Biochemist: The target is an ASCH domain-containing protein from Lactobacillus selangorensis.

Its sequence is: MLLDQYNFSQITGGHERIVARLYDDTTSRIKQNDLIFFTVLPDRNKRLVVIAQDLKQFPNFKELFAHYTAQEVGGAPGESAEELATNMARYYTPEQINENGVIAIRVNPVASL

The starting minibinder is: FNEKNLKLKKIIIKIKPKDNGESIFEQALKMLKEFNKLADELGAVSAIVRAKPGNFIELTAAVPVEN

Computed backbone of the complex, before any changes:
Amino acid sequence: MLLDQYNFSQITGGHERIVARLYDDTTSRIKQNDLIFFTVLPDRNKRLVVIAQDLKQFPNFKELFAHYTAQEVGGAPGESAEELATNMARYYTPEQINENGVIAIRVNPVASL
Amino acid sequence: FNEKNLKLKKIIIKIKPKDNGESIFEQALKMLKEFNKLADELGAVSAIVRAKPGNFIELTAAVPVEN
């Protein structure tokens, strides 16, 4: 899965611990205690391995981001669930979200490669 | 950049855990490190490793179809 440099630094720093993704063929297969391989952008030569600690599905990103604090989902302090959900339009269409739903993956970093 | 428009294929690799004093977690991480050497060449967009004690270690990866 892909991860930007900001989210990489927030996860490794212990601030961000919830990864929000579309519930698709890949993310639907993730189970507790799986190791997940992230490629860090734009470098692509840097990778992060995390362990999946917990999984929770939501109908959309607004409900997902309302469930967690902004910091733990990689948002700026005080960023609203609506602002965070609007930013997800960079990655997903409204149609994809409505058809599939979304997933919150609680992660803990275990290695950088 | 839009990975959702790529045609993807799934690669599955299963190995039996070795009884060599390493934990199943250490062996799973080694499997990922070996896969990492190929990830750039394959253009891998995802990889998940599942390890159960007493079972197998399974890597599932999504890579682009070469077309």
């Amino acid at each position: 899965m892909l991860l930007d440099q900001y989210n990489f630094s927030q996860i490794t720093g212990g601030h961000e611990r919830i990864v929000a993704r579309l519930y698709d063929d890949t993310t639907s297969r993730i189970k507790q205690n799986d190791l997940i391989f992230f490629t860090v952008l734009p470098d692509r030569n840097k990778r992060l391995v995390v362990i999946a600690q917990d999984l929770k599905q939501f109908p959309n990103f607004k409900e997902l981001f309302a469930h967690y604090t902004a910091q733990e989902v990689g948002g700026a302090p005080g960023e609203s669930a609506e602002e965070l959900a609007t930013n997800m339009a960079r990655y997903y269409t409204p149609e994809q979200i409505n058809e599939n739903g979304v997933i919150a993956i609680r992660v803990n970093p275990v290695a950088s490669l | 950049f839009n990975e959702k428009n790529l045609k993807l294929k799934k690669i599955i690799i299963k190995i039996k855990p070795k009884d060599n004093g390493e934990s199943i977690f250490e062996q799973a991480l080694k499997m990922l490190k070996e896969f990492n050497k190929l990830a750039d060449e394959l253009g891998a967009v995802s990889a998940i490793v599942r390890a159960k004690p007493g079972n197998f270690i399974e890597l599932t990866a999504a890579v682009p179809v070469e077309n």

Structural biologist: All the structures and effects on binding here are computed, and none has been checked by experiment.

Biochemist: What does the binder edit A62->F do?

Structural biologist: A62, on the third strand, has no steady contact with the target. The edit is predicted to be beneficial. The new ring lies against target T26 and R29, probably covering surface that a methyl group cannot reach. This mutant becomes the current lead.

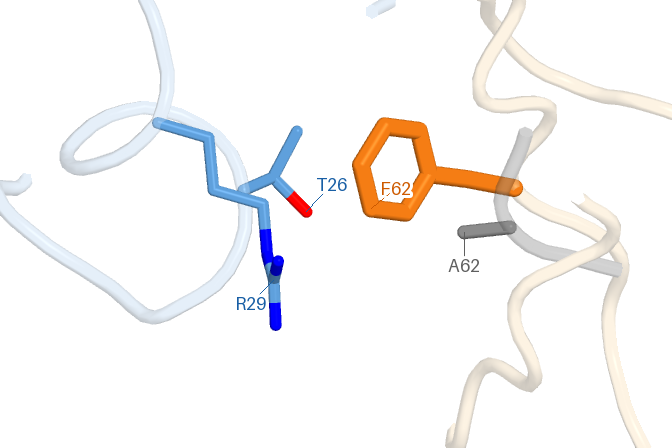
A62->F is shown with the old side chain in gray, the new one in orange, and target T26 and R29 in blue. Throughout, dashed lines are the polar contacts of just the one model drawn; the text goes by what most predictions agree on, which may be fewer bonds.

Biochemist: How about F1->M with A47->R?

Structural biologist: Binder F1, in the opening loop, touches target L2 and L41. A47, on the second strand, rests against target F37 and pairs with its backbone. Predicted affinity decreases sharply, and no reliable binding arrangement emerges. Arginine may crowd the paired strands, though either edit could be responsible.

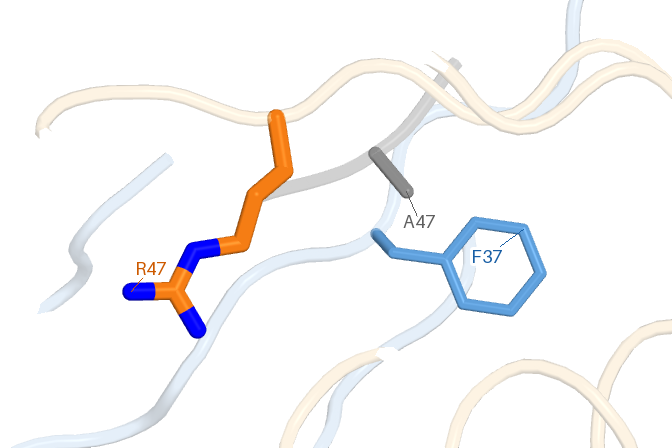
A47->R is shown beside target F37.

Biochemist: What happens with R50->M?

Structural biologist: R50, on the binder's second strand, forms a salt bridge with target D34, touches K31 and hydrogen-bonds to the backbone of R29. The edit is computed to be highly unfavorable, leaving the binder's placement uncertain. Methionine keeps a long chain but lacks the charge and hydrogen-bond donors that this site appears to need.

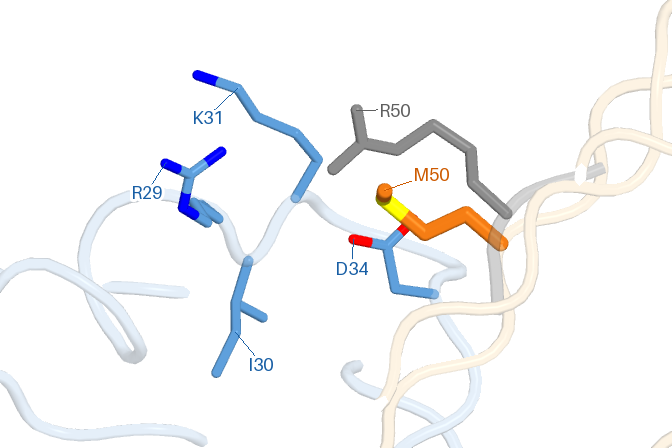
R50->M is overlaid on the earlier design's pose, with target R29, I30, K31 and D34.

Biochemist: And A28->I with N36->L, in the binder's first helix?

Structural biologist: A28 only grazes target L35, while N36 touches target F37 and L113 and hydrogen-bonds to R47. The predicted effect is negative. The isoleucine finds no steady contact, and the leucine keeps only target F37. Binder L32 and K33 also lose contacts, so the cost may combine a missing hydrogen bond with a less snug helix.

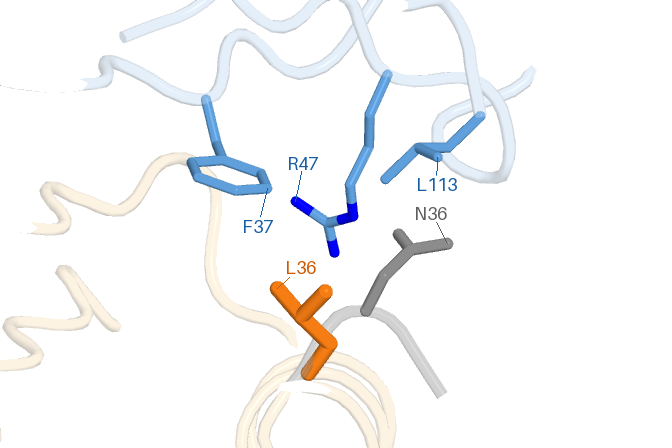
N36->L is shown with target F37, R47 and L113.

Biochemist: What about reversing a charge with E3->R?

Structural biologist: E3, in the binder's opening loop, touches target L2 and hydrogen-bonds to its backbone. The edit is predicted to be neutral, so the current lead stays. Arginine touches target L2 and Y91 but sits near the positive R21, while binder K10 gains a salt bridge with target D25. The gains may offset the repulsion and the lost hydrogen bond.

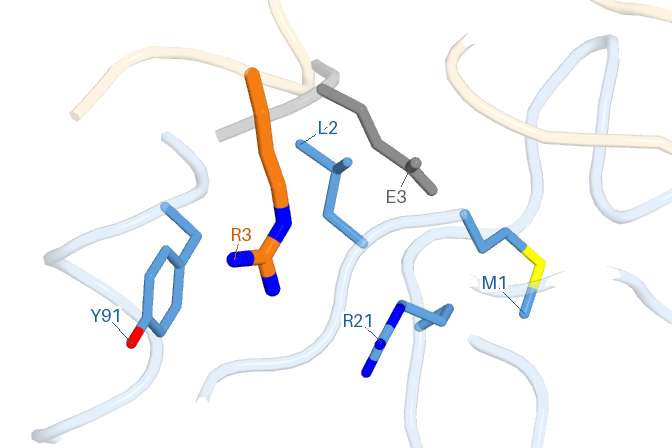
E3->R is shown with target M1, L2, R21 and Y91.

Biochemist: How does the mutant with L8->Q and I48->K fare?

Structural biologist: L8, on the first strand, brushes target T26, and I48, on the second, lies against target I30 and D34. Predicted affinity increases, and both edits join the current lead. Both new side chains contact target R29, and binder A44 gains a backbone hydrogen bond to target R47. Glutamine may suit this polar patch better than leucine, but the edits' contributions cannot be separated.

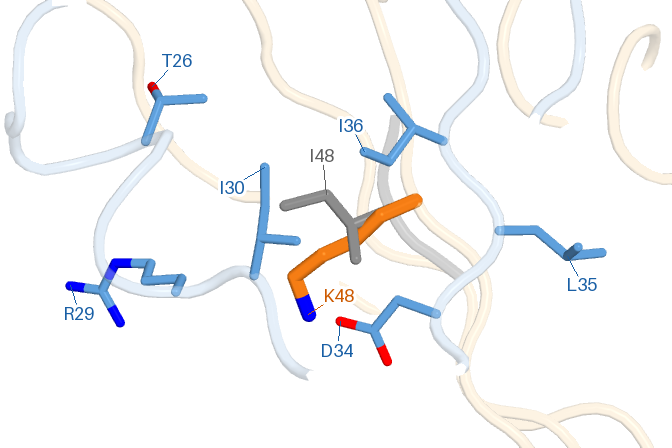
I48->K is shown with target residues including R29, I30 and D34.

Biochemist: What comes of F1->V with E3->I?

Structural biologist: In the current lead, F1 sits against target R21 and Y91, and E3 touches target M1 and L2 and hydrogen-bonds to their backbone. The pair is predicted to be severely damaging, with no dependable model of the complex. Losing both a ring and a polar side chain may unfasten the loop.

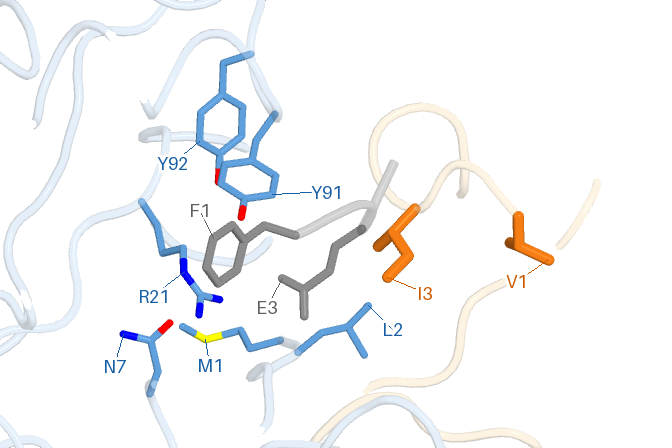
F1->V and E3->I are overlaid on the earlier design's pose, near target M1, L2, R21 and Y91.

Biochemist: And F1->M with D40->Q?

Structural biologist: F1 has those same partners, and D40, on the first helix, forms a salt bridge with target R47. The predicted effect is strongly negative, and the binding geometry is unresolved. Neutral glutamine cannot keep the salt bridge, though the missing ring might explain the result too.

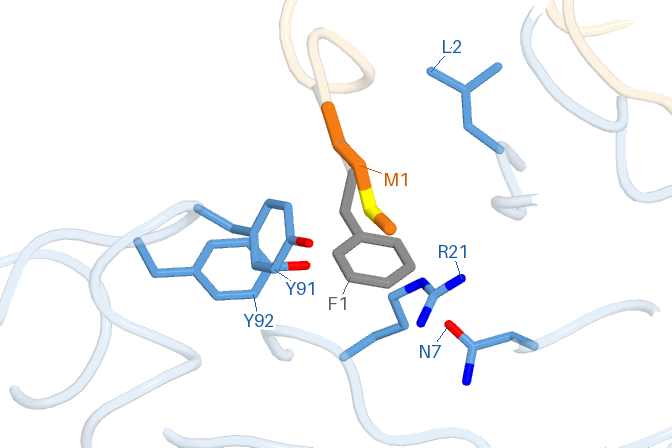
F1->M is shown with target L2, N7, R21, Y91 and Y92.

Biochemist: What do V45->L and R50->W do together?

Structural biologist: V45, on the second strand, makes a backbone hydrogen bond to target T39, while R50 engages target R29, K31 and D34. This mutant is predicted to be highly deleterious and cannot be placed with confidence. Tryptophan's inability to form a salt bridge is a plausible cause, and leucine may add to the cost.

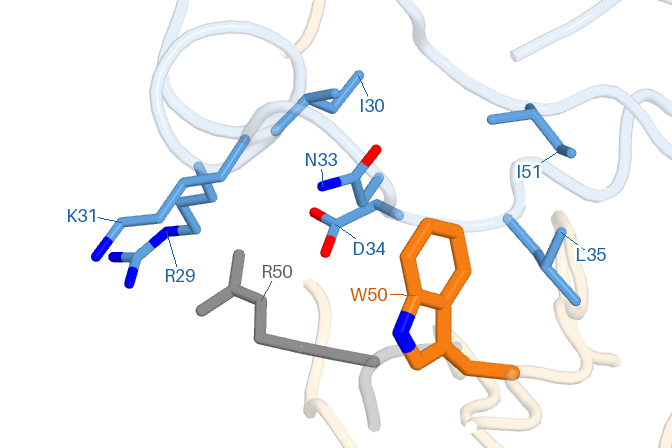
R50->W is overlaid on the earlier design's pose, near target R29, K31 and D34.

Biochemist: How about Q8->D with R50->P?

Structural biologist: Q8 lies against target R29, whose backbone accepts a hydrogen bond from binder R50. Predicted affinity decreases greatly, and no trustworthy contacts can be read. Aspartate might seem suited to a neighboring arginine, but proline removes the salt bridge to target D34 and probably distorts the strand.

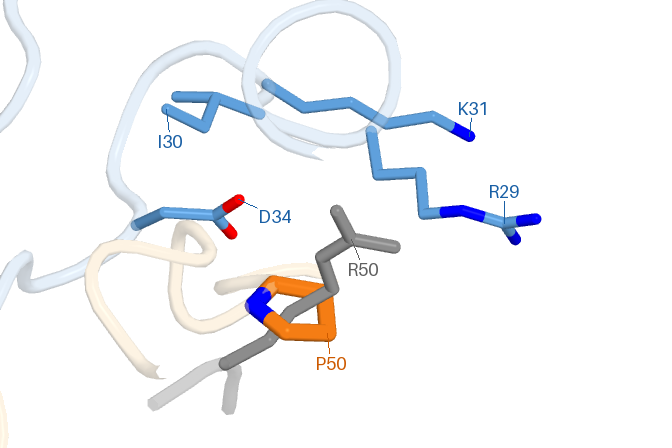
R50->P is overlaid on the earlier design's pose, with target R29, I30, K31 and D34.

Biochemist: What about F35->R with V49->T?

Structural biologist: F35, on the first helix, touches target F37. Binder V49 contacts target L35 and F37 and pairs with the backbone of L35. The combination is computed to be very unfavorable, with no well-defined complex. Both edits bring polar groups to a hydrophobic patch, where shedding their water is likely costly.

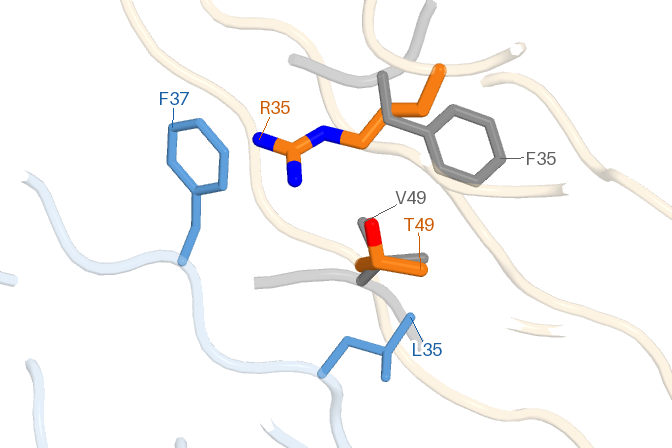
V49->T and F35->R are shown with target L35 and F37.

Biochemist: And F1->N alone?

Structural biologist: This removes the ring lying against target R21 and Y91. The predicted effect is strongly negative, and the binder's position becomes unclear. Together with the methionine and valine mutants, this isolated edit suggests that an aromatic face matters here, as it can stack with both arginine and tyrosine.

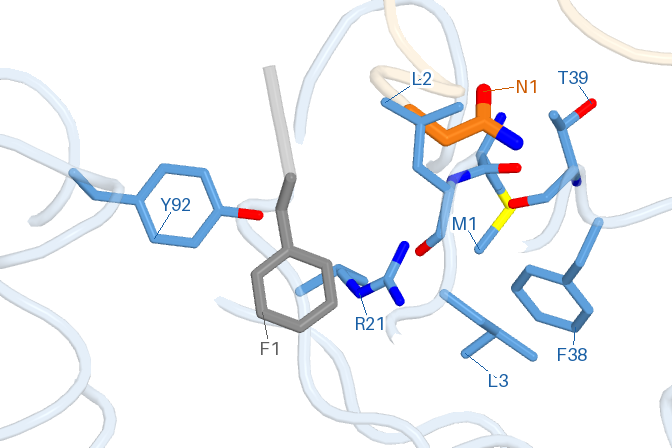
F1->N is overlaid on the earlier design's pose, near target L2, R21 and Y92.

Biochemist: What does L32->W do?

Structural biologist: L32, on the first helix, lightly contacts target L35, F37, V49, A111 and L113. Tryptophan is predicted to be very damaging, and no convincing bound arrangement remains. Those light contacts apparently leave too little room for a large, rigid indole.

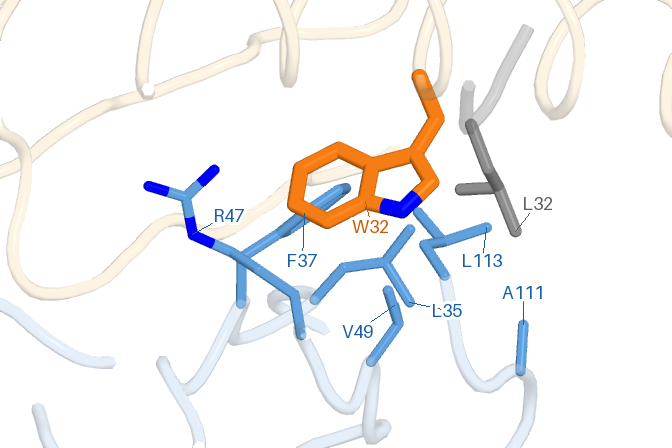
L32->W is overlaid on the earlier design's pose, near target L35, F37, V49, A111 and L113.

Biochemist: And A44->V?

Structural biologist: A44, in the loop before the second strand, makes a backbone hydrogen bond to target R47. Predicted affinity decreases steeply, with no reliable placement. A backbone contact alone does not explain that, but branched valine may fit the loop's shape poorly.

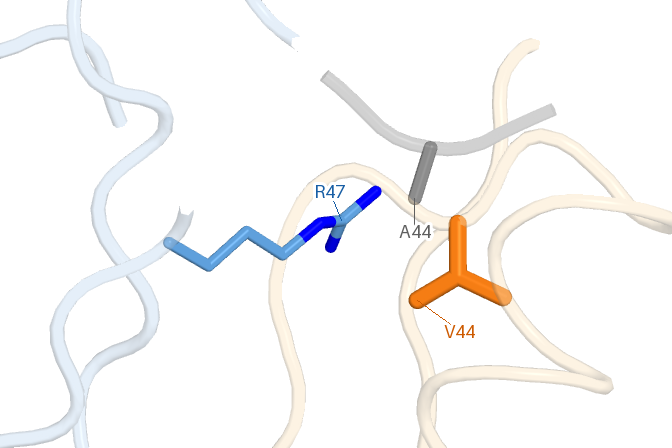
A44->V is shown beside target R47.

Biochemist: How do S46->F and K48->T fare on the second strand?

Structural biologist: S46 touches target M1 and hydrogen-bonds to its backbone, while K48 contacts target R29. The pair is predicted to be tolerated, with about no change, and is not carried forward. Phenylalanine meets target M1 and T26, and threonine skims target I30, L35 and I36. The added surface may balance the lost hydrogen bond and the packing lost by binder E3 and A47.

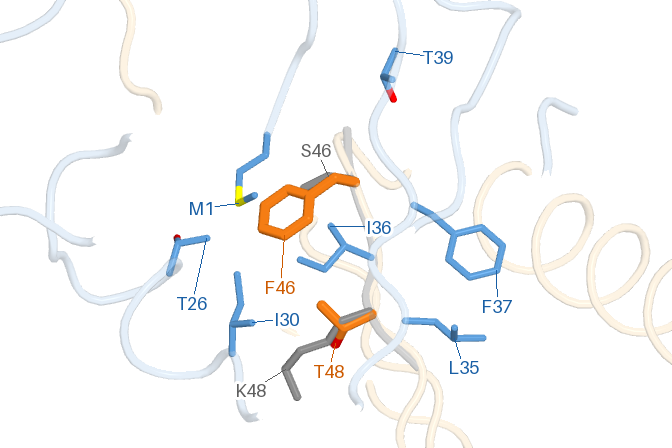
S46->F and K48->T are shown with target residues including M1, T26, I30, L35 and I36.

Biochemist: What about R50->K with F62->N?

Structural biologist: R50 holds target D34 and the backbone of R29, and F62 now rests on target T26. This mutant is predicted to be strongly deleterious, and its interface cannot be defined. Lysine keeps the charge but may miss arginine's hydrogen-bond geometry. The loss of the ring could also be responsible.

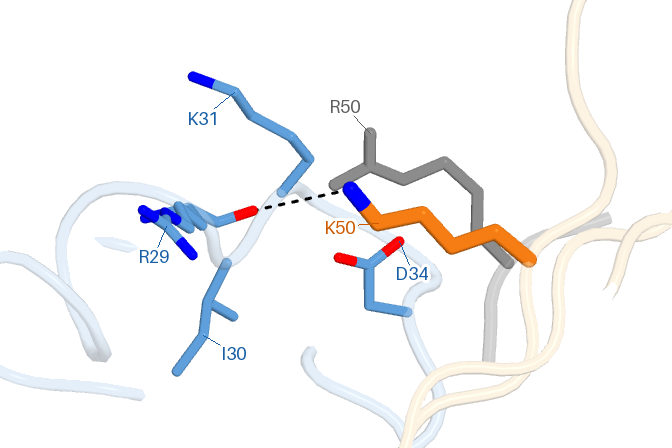
R50->K is shown with target R29, I30, K31 and D34.

Biochemist: And K48->I with A61->I?

Structural biologist: K48 touches target R29, while A61, on the third strand, has no steady target contact. The pair is predicted to be advantageous, making this mutant the current lead. The restored I48 lies against target D34, and I61 still lacks a steady partner. Binder Q8 gains a hydrogen bond to target R29, and binder F25 meets target L35 and I51. Isoleucine favors strands and may firm up the binder's sheet, but neither edit can take sole credit.

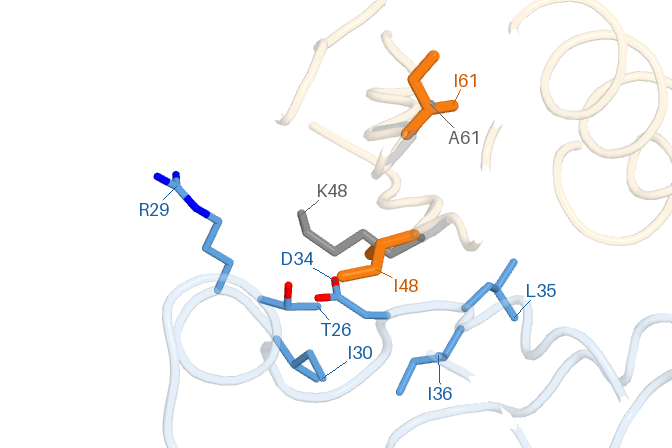
K48->I and A61->I are shown with target residues including R29, I30, D34 and L35.

Biochemist: What happens with K10->W and V45->L?

Structural biologist: K10, on the first strand, sits near the like-charged target R29. V45 touches target L2 and makes a backbone hydrogen bond to T39. The result is computed to be strongly unfavorable. Leucine keeps valine's contacts and tryptophan lies against target R29, but binder Q8 loses its hold on that arginine, and binder E3 loses its packing with target M1. Tryptophan may displace the glutamine, although leucine, never changed alone, cannot be cleared.

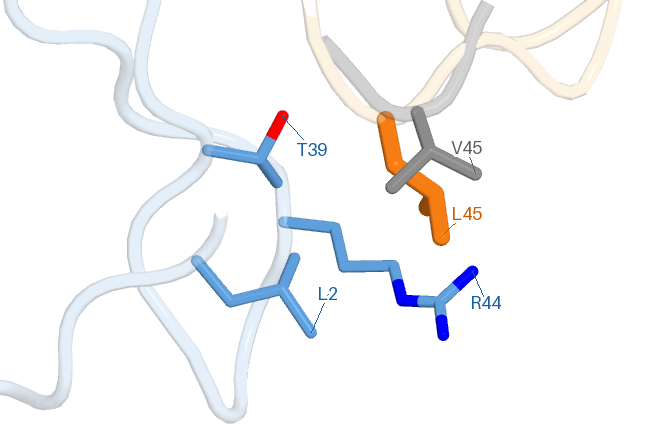
V45->L is shown with target L2, T39 and R44.

Biochemist: Which design is best overall?

Structural biologist: The current lead, whose predicted affinity is far above that of the start. It carries L8->Q, A61->I and A62->F, with position 48 back to isoleucine.

Its sequence is: FNEKNLKQKKIIIKIKPKDNGESIFEQALKMLKEFNKLADELGAVSAIVRAKPGNFIELTIFVPVEN

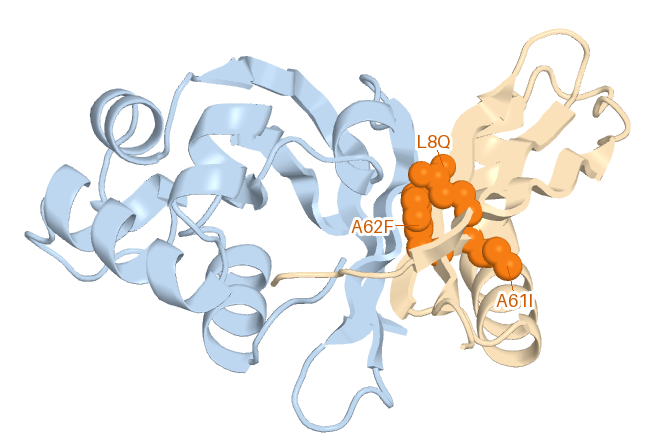
The final complex is shown with the target in pale blue, the binder in pale orange, and side chains that differ from the start as orange spheres.

Biochemist: So what does this target want from a binder?

Structural biologist: The predictions favor a strand that pairs with target F37 and L35 through binder A47 and V49, with hydrophobic F25, L29, L32 and F35 on the binder's helix covering the adjoining patch. Around that core they favor polar partners: binder R50 for target D34 and the R29 backbone, and binder N36 and D40 for target R47. Aromatic rings suit binder position 1, against target R21 and Y91, and position 62, against target T26. Binder Q8, I48 and I61 belong to the favored combination, though their evidence comes only from paired edits.

Binder positions 3, 46 and 48 appear to allow some variety. Single edits argue most clearly against giving up binder F1 or R50, or enlarging L32 to tryptophan or A44 to valine. Paired edits suggest also avoiding polar groups facing target L35 and F37, and bulk that disturbs the hydrogen bond between binder Q8 and target R29.